The target is a DUF3368 domain-containing protein from Halobacteria.

Target sequence: MGDDNLIVADTSPLLNLALIDRLEFVRNQFSTVEVPEQVWTELMDGVNGVETLRTAHNDGVLEIVPVEKTPLFEEFRRNLDVGEAATLAYAIDTNADLVLLDERDARQTARRHGLEMTGVIGILLREFGGEPDALRTELDRLRSAGFWISESLYETAIERARN

Starting nanobody, numbered sequentially along the chain: EVQLVESGGGLVQPGGSLTLSCAASGFLFFLYDMAWYRQAPGKKRELVAGIGENSDTLYMDSVKGRFTISRDNAKNSVYLQMNSLRAEDTAVYYCARIPQVEDEEEPEPHWGQGTLVTVSS

Predicted structure:
């Protein structure tokens, strides 16, 4: 397909898609994404979703990459968790085309560094555009799995899907 | 740097046709909903047609059946085919990149510079 985009993923988008059994959306939209070792460790420490994540790795959808603890990584660690710091440091170091990120502070940091990003809600909306009832079901599944969604973001996503 | 460059505007008689094009660069085009807006003199800018990343389309009522929005992700381009043009379609037409819903801190579209369409006898 000629898609040479470098896409780096943080823990939250991958974990939450796995928890609602929608990890196939990563293949659908991105083909493959790179996962820092630190993020993979976080994903494998979980209780649920682990087998789905392993299958995606075995199928070549998730590629695990080493990330060194550079001065930039250590700077990000001042305010971000280890997975987020690894994701952002790697994305900057490699000039990544896209980062999969959900956490507000991490997204703000990515924006300050000129990184393009999308998150789990954006992924779902791209799959369920034109189907607001189906999207509502999936957003409710995310909430039930523990993903926090503000009421305004929830309603904005539904409205975008309705139109 | 995000750039949206419109072309294809011009003077056309009522009942005529025009095709507007928008060339996009500086971002991952396939991630974004795209739209055409227009602004007539003395009026607010209004949505004309939208097209999702999945190519689902949306039209304002007054252009349904006359206008067709489309996109070509390989060429990073969005198009507006305008048929059966009327004097009321006279406006500057703007290509727009719609922010992702998760971009709560940047809620406004990114705009092109616009292309003028004049429908006149």
């Amino acid at each position: 397909m000629g898609d040479d985009n470098l896409i780096v993923a943080d823990t939250s988008p991958l974990l939450n898609l796995a928890l609602i059994d929608r990890l196939e959306f990563v293949r659908n939209q991105f083909s493959t994404v790179e996962v820092p070792e630190q993020v993979w460790t976080e994903l494998m420490d979980g209780v649920n979703g682990v087998e789905t994540l392993r299958t995606a790795h075995n199928d070549g959808v998730l590629e695990i990459v080493p990330v060194e603890k550079t001065p930039l990584f250590e700077e990000f660690r001042r305010n971000l968790d280890v997975g987020e710091a690894a994701t952002l440091a790697y994305a900057i170091d490699t000039n990544a085309d896209l980062v999969l990120l959900d956490e507000r502070d991490a997204r703000q940091t990515a924006r300050r560094h000129g990184l393009e990003m999308t998150g789990v809600i954006g992924i779902l909306l791209r799959e369920f555009g034109g189907e607001p009832d189906a999207l509502r079901t999936e957003l409710d599944r995310l909430r039930s799995a523990g993903f926090w969604i503000s009421e305004s973001l929830y309603e904005t996503a539904i409205e975008r899907a309705r139109n | 740097e995000v750039q949206l460059v419109e072309s294809g505007g011009g003077l056309v008689q009522p009942g005529g046709s025009l095709t507007l094009s928008c060339a996009a660069s500086g971002f991952l085009f396939f991630l974004y909903d795209m739209a055409w807006y227009r602004q007539a003199p003395g009026k607010k800018r209004e949505l004309v047609a939208g097209i999702g990343e999945n190519s689902d389309t949306l039209y304002m009522d007054s252009v349904k059946g006359r206008f067709t929005i489309s996109r070509d992700n390989a060429k990073n381009s969005v198009y507006l085919q305008m048929n059966s043009l009327r004097a009321e379609d006279t406006a500057v037409y703007y290509c727009a990149r719609i922010p992702q819903v998760e971009d709560e801190e940047e809620p406004e579209p990114h705009w092109g510079q616009g292309t003028l369409v004049t429908v006149s006898s």

Every structure and outcome here is a computed view of the interface, not a laboratory measurement.

## Trial 1: D56V

After the CDR2 swap D56V, the binder is predicted to hold the target more tightly than the starting design does. The aspartate only grazes target G129 and G130, whereas valine rests against G130, and binder F30 and L31 gain contacts elsewhere. A small nonpolar group plausibly suits this glycine loop better than a charge. This variant becomes the parent sequence, the best design so far and the base for further swaps.

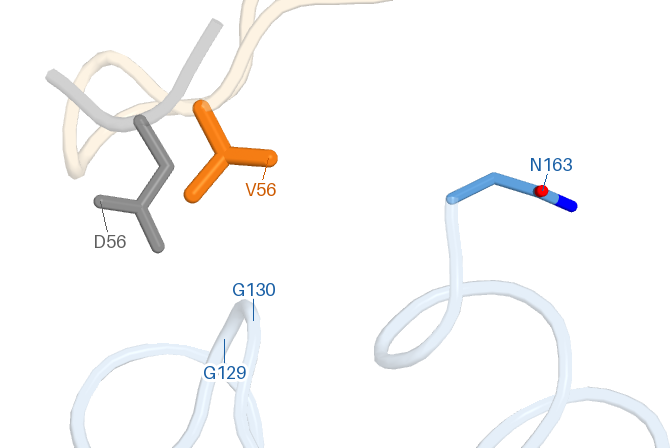
D56V beside target G129, G130 and N163, with the old side chain gray, the new one orange and target residues blue. In every panel, a dashed line is a polar contact in that particular model; the text counts only contacts that most of the models share.

## Trial 2: G52L

With G52L in CDR2, recognition of the target is expected to deteriorate. The glycine has no steady partner, and leucine reaches target G129, but binder L31 loses contact with target T118. In this setting, the added bulk may disturb the neighboring CDR1. The parent sequence stays.

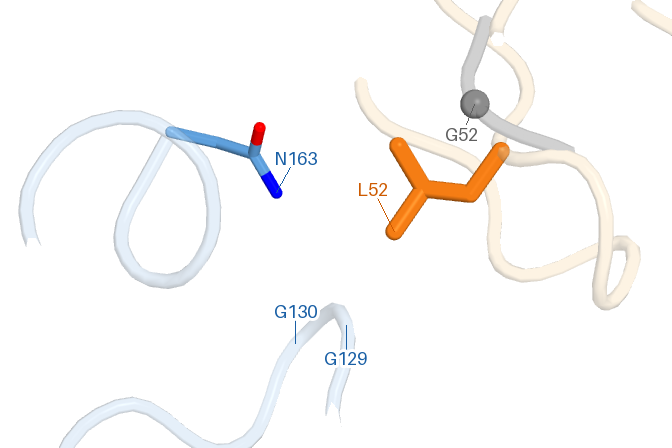
G52L with target G129, G130 and N163.

## Trial 3: D103E

Engineered into CDR3, D103E roughly preserves predicted binding. The aspartate forms salt bridges with R107 and R111 on a target helix, while the longer glutamate settles on no partner. Keeping a negative charge near these arginines may matter more than the exact pairing. The swap is not kept.

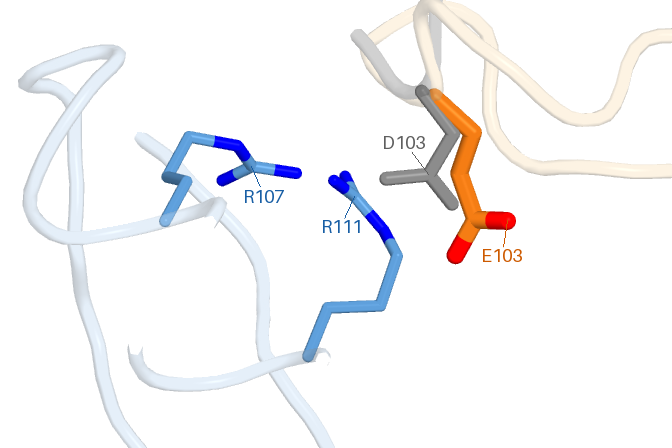
D103E with target R107 and R111.

## Trial 4: D103Y

D103Y makes the modelled binder bind worse. Tyrosine gives up the salt bridges, lying instead against target R107 and M117 and hydrogen bonding to the M117 backbone. CDR1 contacts also rearrange. The new interactions apparently cannot replace the negative charge, and D103 stays.

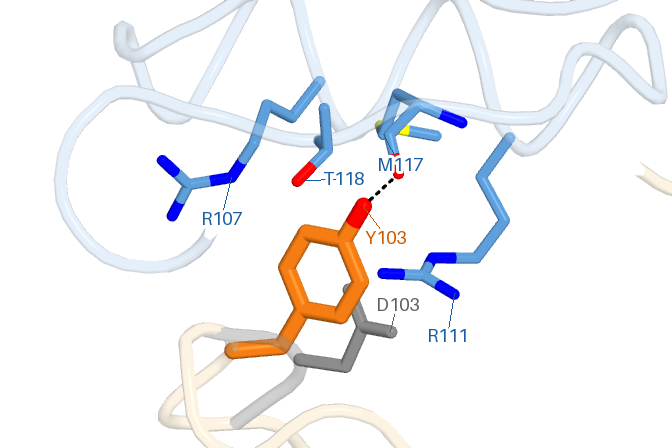
D103Y with target R107, R111, M117 and T118.

## Trial 5: D103K

Given D103K, expected binding is greatly diminished. The binder can no longer be placed reliably on the target, so the lysine's contacts are unknown. Repulsion from target R107 and R111 would fit the series: negative is tolerated, neutral is worse and positive is far worse. The swap is dropped.

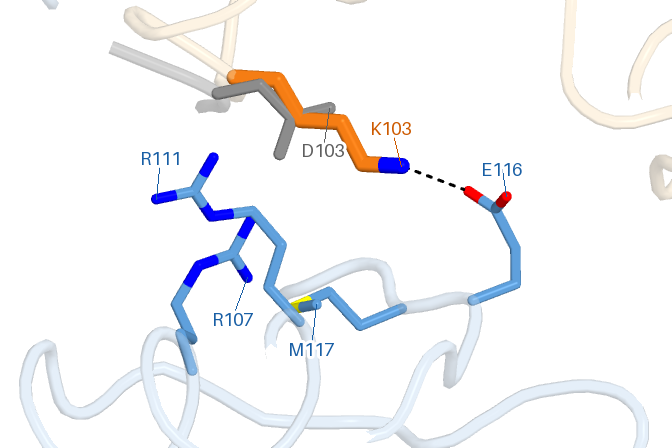
D103K with target R107, R111, E116 and M117.

## Trial 6: E53A

Following E53A in CDR2, predicted binding is greatly enhanced. Despite its opposite charge, the glutamate only brushes target R126, while alanine sits against it. Binder Y32 loses some packing with target E116. Removing a long, poorly paired acid may let the loop settle, though the contacts hardly explain so large a gain. E53A joins D56V in the parent sequence.

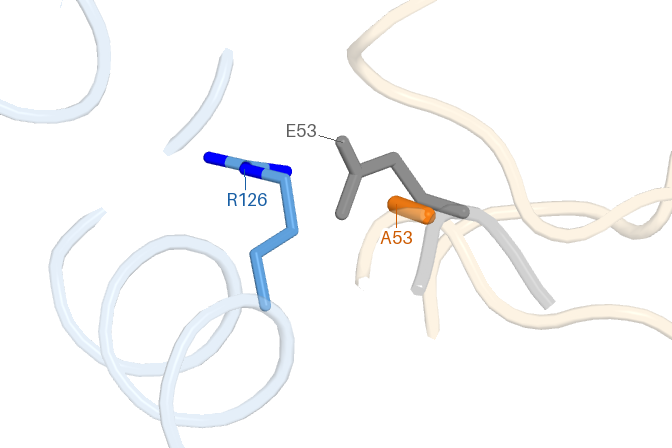
E53A with target R126.

## Trial 7: G52L with A53

After G52L, the binder is predicted to grip the target more tightly than the updated parent sequence does. Leucine again adds a contact with target G129 that glycine lacks, this time with no loss elsewhere. Only binder position 53 differs from trial 2, so the smaller alanine may leave room for it. A swap's value can depend on its neighbors. G52L is carried forward.

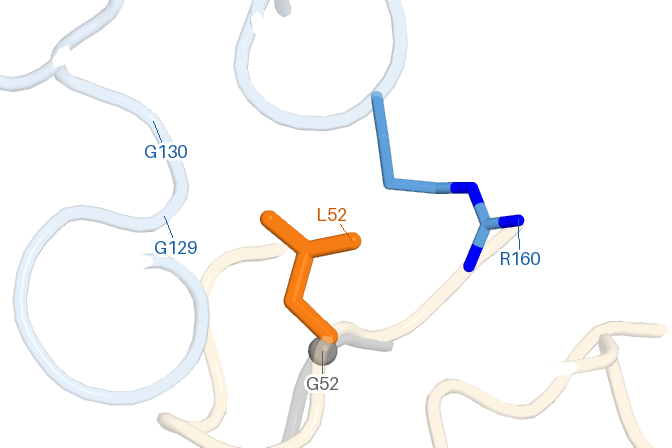
G52L with target G129, G130 and R160.

## Trial 8: Q100K

With Q100K in CDR3, predicted recognition continues about unaltered. Glutamine hydrogen bonds to target T118 and the M117 backbone. Lysine keeps the backbone bond and trades the other for a salt bridge with target E116. Elsewhere, binder Y32 and E102 gain contacts while L28 and L31 lose some, so the changes may cancel. Q100 is retained.

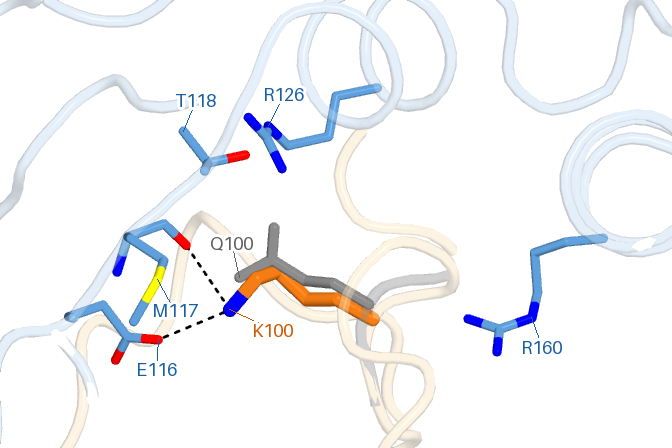
Q100K with target E116, M117, T118, R126 and R160.

## Trial 9: I98D

Introduced into CDR3, I98D loosens computed binding. Both side chains make only glancing contact with target R160, and the aspartate forms no salt bridge. The contacts do not explain the loss, although isoleucine may help support the loop's shape. The parent sequence keeps I98.

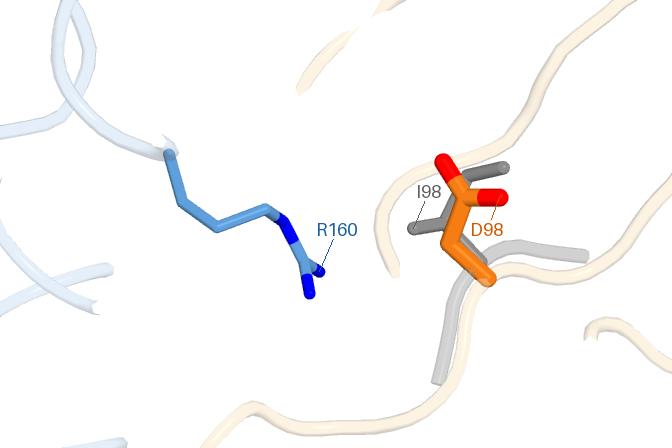
I98D with target R160.

## Trial 10: L58I

The CDR2 swap L58I leaves the modelled binder binding much as before. Leucine and isoleucine both lie against N163, the target's last residue, suggesting that this contact is insensitive to where the side chain branches. L58 stays.

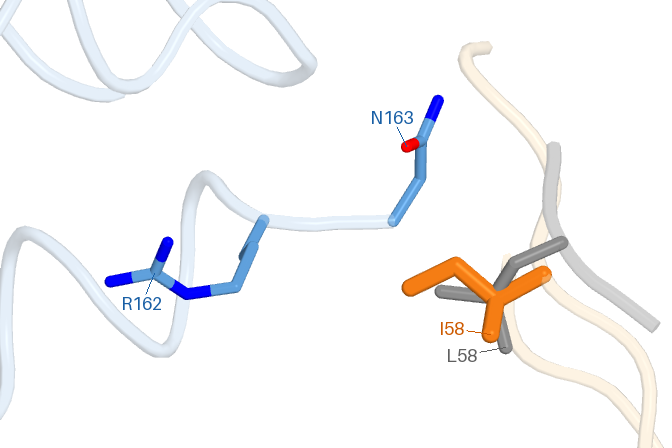
L58I with target R162 and N163.

## Trial 11: Q100N

Given Q100N, expected binding is diminished. Asparagine loses glutamine's hydrogen bonds to target M117 and T118 and merely skims M117 and R160. Binder L31 and E102 also lose contacts. Since lysine is tolerated and the shorter amide is not, reaching the M117 backbone seems to matter. The swap is discarded.

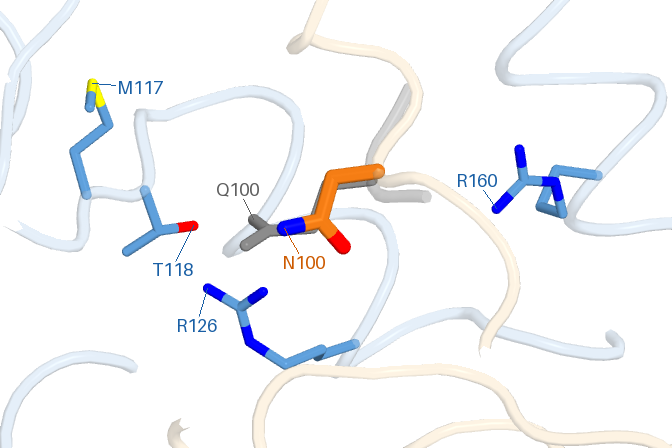
Q100N with target M117, T118, R126 and R160.

## Trial 12: D33F

Following D33F in CDR1, predicted binding is reduced. A salt bridge with target R160 gives way to packing against L125 and R160, and binder E102 loses its hydrogen bond to the target V120 backbone. As at position 103, an aromatic ring seems a poor substitute for an acid facing arginine. D33 is retained.

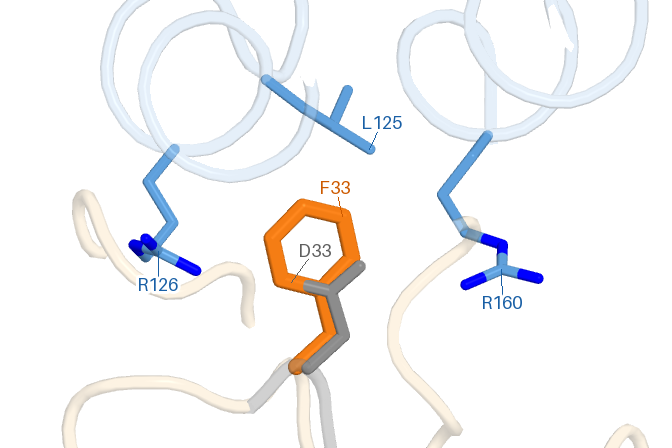
D33F with target L125, R126 and R160.

## Trial 13: L58T

After L58T, the binder is predicted to hold on about as tightly as the parent sequence. Threonine maintains leucine's contact with target N163, which binder L52 now touches too. The position appears to accept a small polar side chain as readily as a nonpolar one. The swap is not adopted.

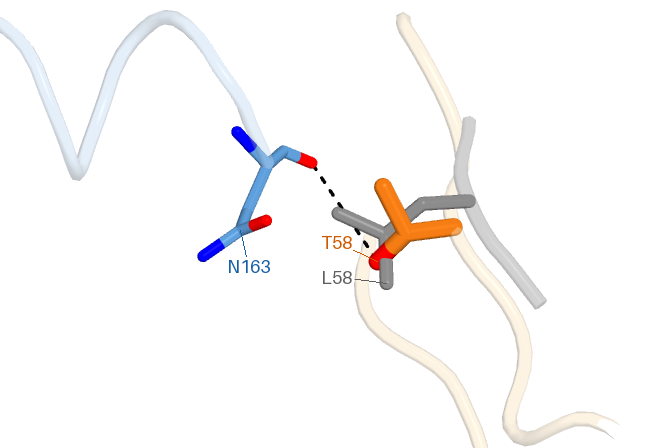
L58T with target N163.

## Trial 14: P107T

With P107T in CDR3, recognition is expected to stay about the same. Neither residue steadily engages the target. Nearby contacts shift, including the loss of the salt bridge from binder D103 to target R107, again suggesting that this exact pairing is dispensable while the charge remains. P107 stays.

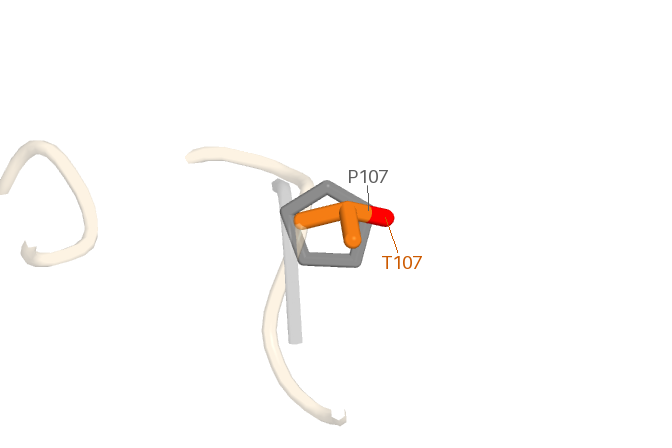
P107T, with no target residue close enough to be drawn.

## Trial 15: Y32D

Built into CDR1, Y32D sharply loosens predicted binding. Tyrosine hydrogen bonds to target E116, whereas aspartate finds no lasting partner and may be repelled by that glutamate. Binder L28 and L31 lose contacts too, and gains such as a salt bridge from binder R97 to target E116 apparently fail to compensate. Y32 is retained.

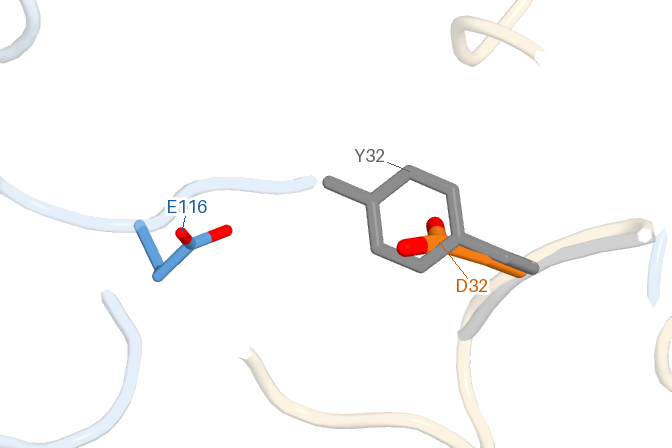
Y32D with target E116.

## Trial 16: E105D

The CDR3 swap E105D makes little difference to modelled binding. Glutamate hydrogen bonds to target Q108 and pairs with R111, while aspartate forms salt bridges with target R104 and R111. This arginine-rich helix seems to offer partners to an acid of either length. The parent sequence is unchanged.

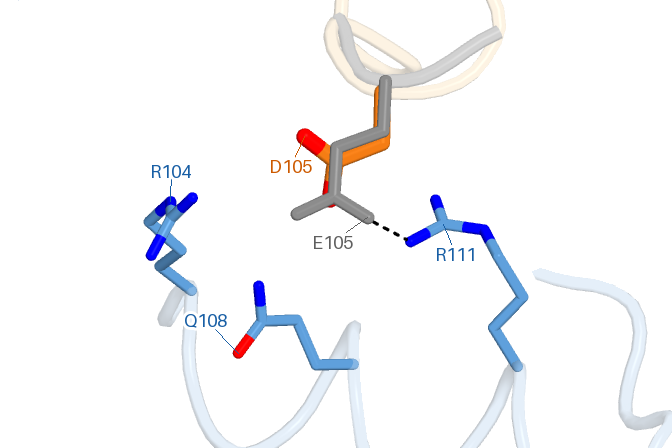
E105D with target R104, Q108 and R111.

## What the predictions favor

The best design carries G52L, E53A and D56V. It has a confidently modelled interface and is predicted to bind far better than the start.

Final sequence: EVQLVESGGGLVQPGGSLTLSCAASGFLFFLYDMAWYRQAPGKKRELVAGILANSVTLYMDSVKGRFTISRDNAKNSVYLQMNSLRAEDTAVYYCARIPQVEDEEEPEPHWGQGTLVTVSS

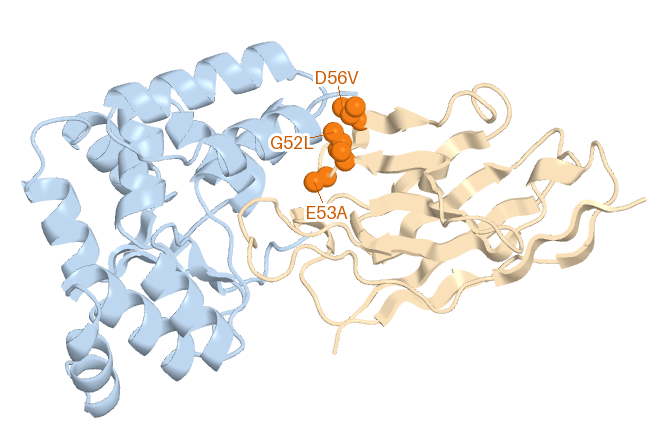
The final complex, with the target pale blue, the binder pale orange and side chains that differ from the start as orange spheres.

The predictions favor nonpolar CDR2 residues near target R126 and the G129–G130 loop: alanine at binder position 53, valine at 56 (though its contact is no longer evident in the final complex), and leucine at 52 once A53 is present. They favor acids at binder 33, facing target R160, and at 103, facing R107 and R111. Along target E116 to T118, they prefer tyrosine to aspartate at binder 32 and a long hydrogen bond donor at 100. Binder 105 accepts either acid, and 58 and 107 tolerate the swaps tried.

Untested binder positions also carry the modelled interface. L28 and L31 cover target L98, V101 nestles among target L125, L153, T156, A157 and R160, and E102 hydrogen bonds to the target backbone from G119 to G122.

Above all, the predictions argue against a positive charge at binder 103, an acid at 32 and glutamate at 53. They also disfavor aromatic replacements at 33 and 103, a shortened side chain at 100 and aspartate at 98.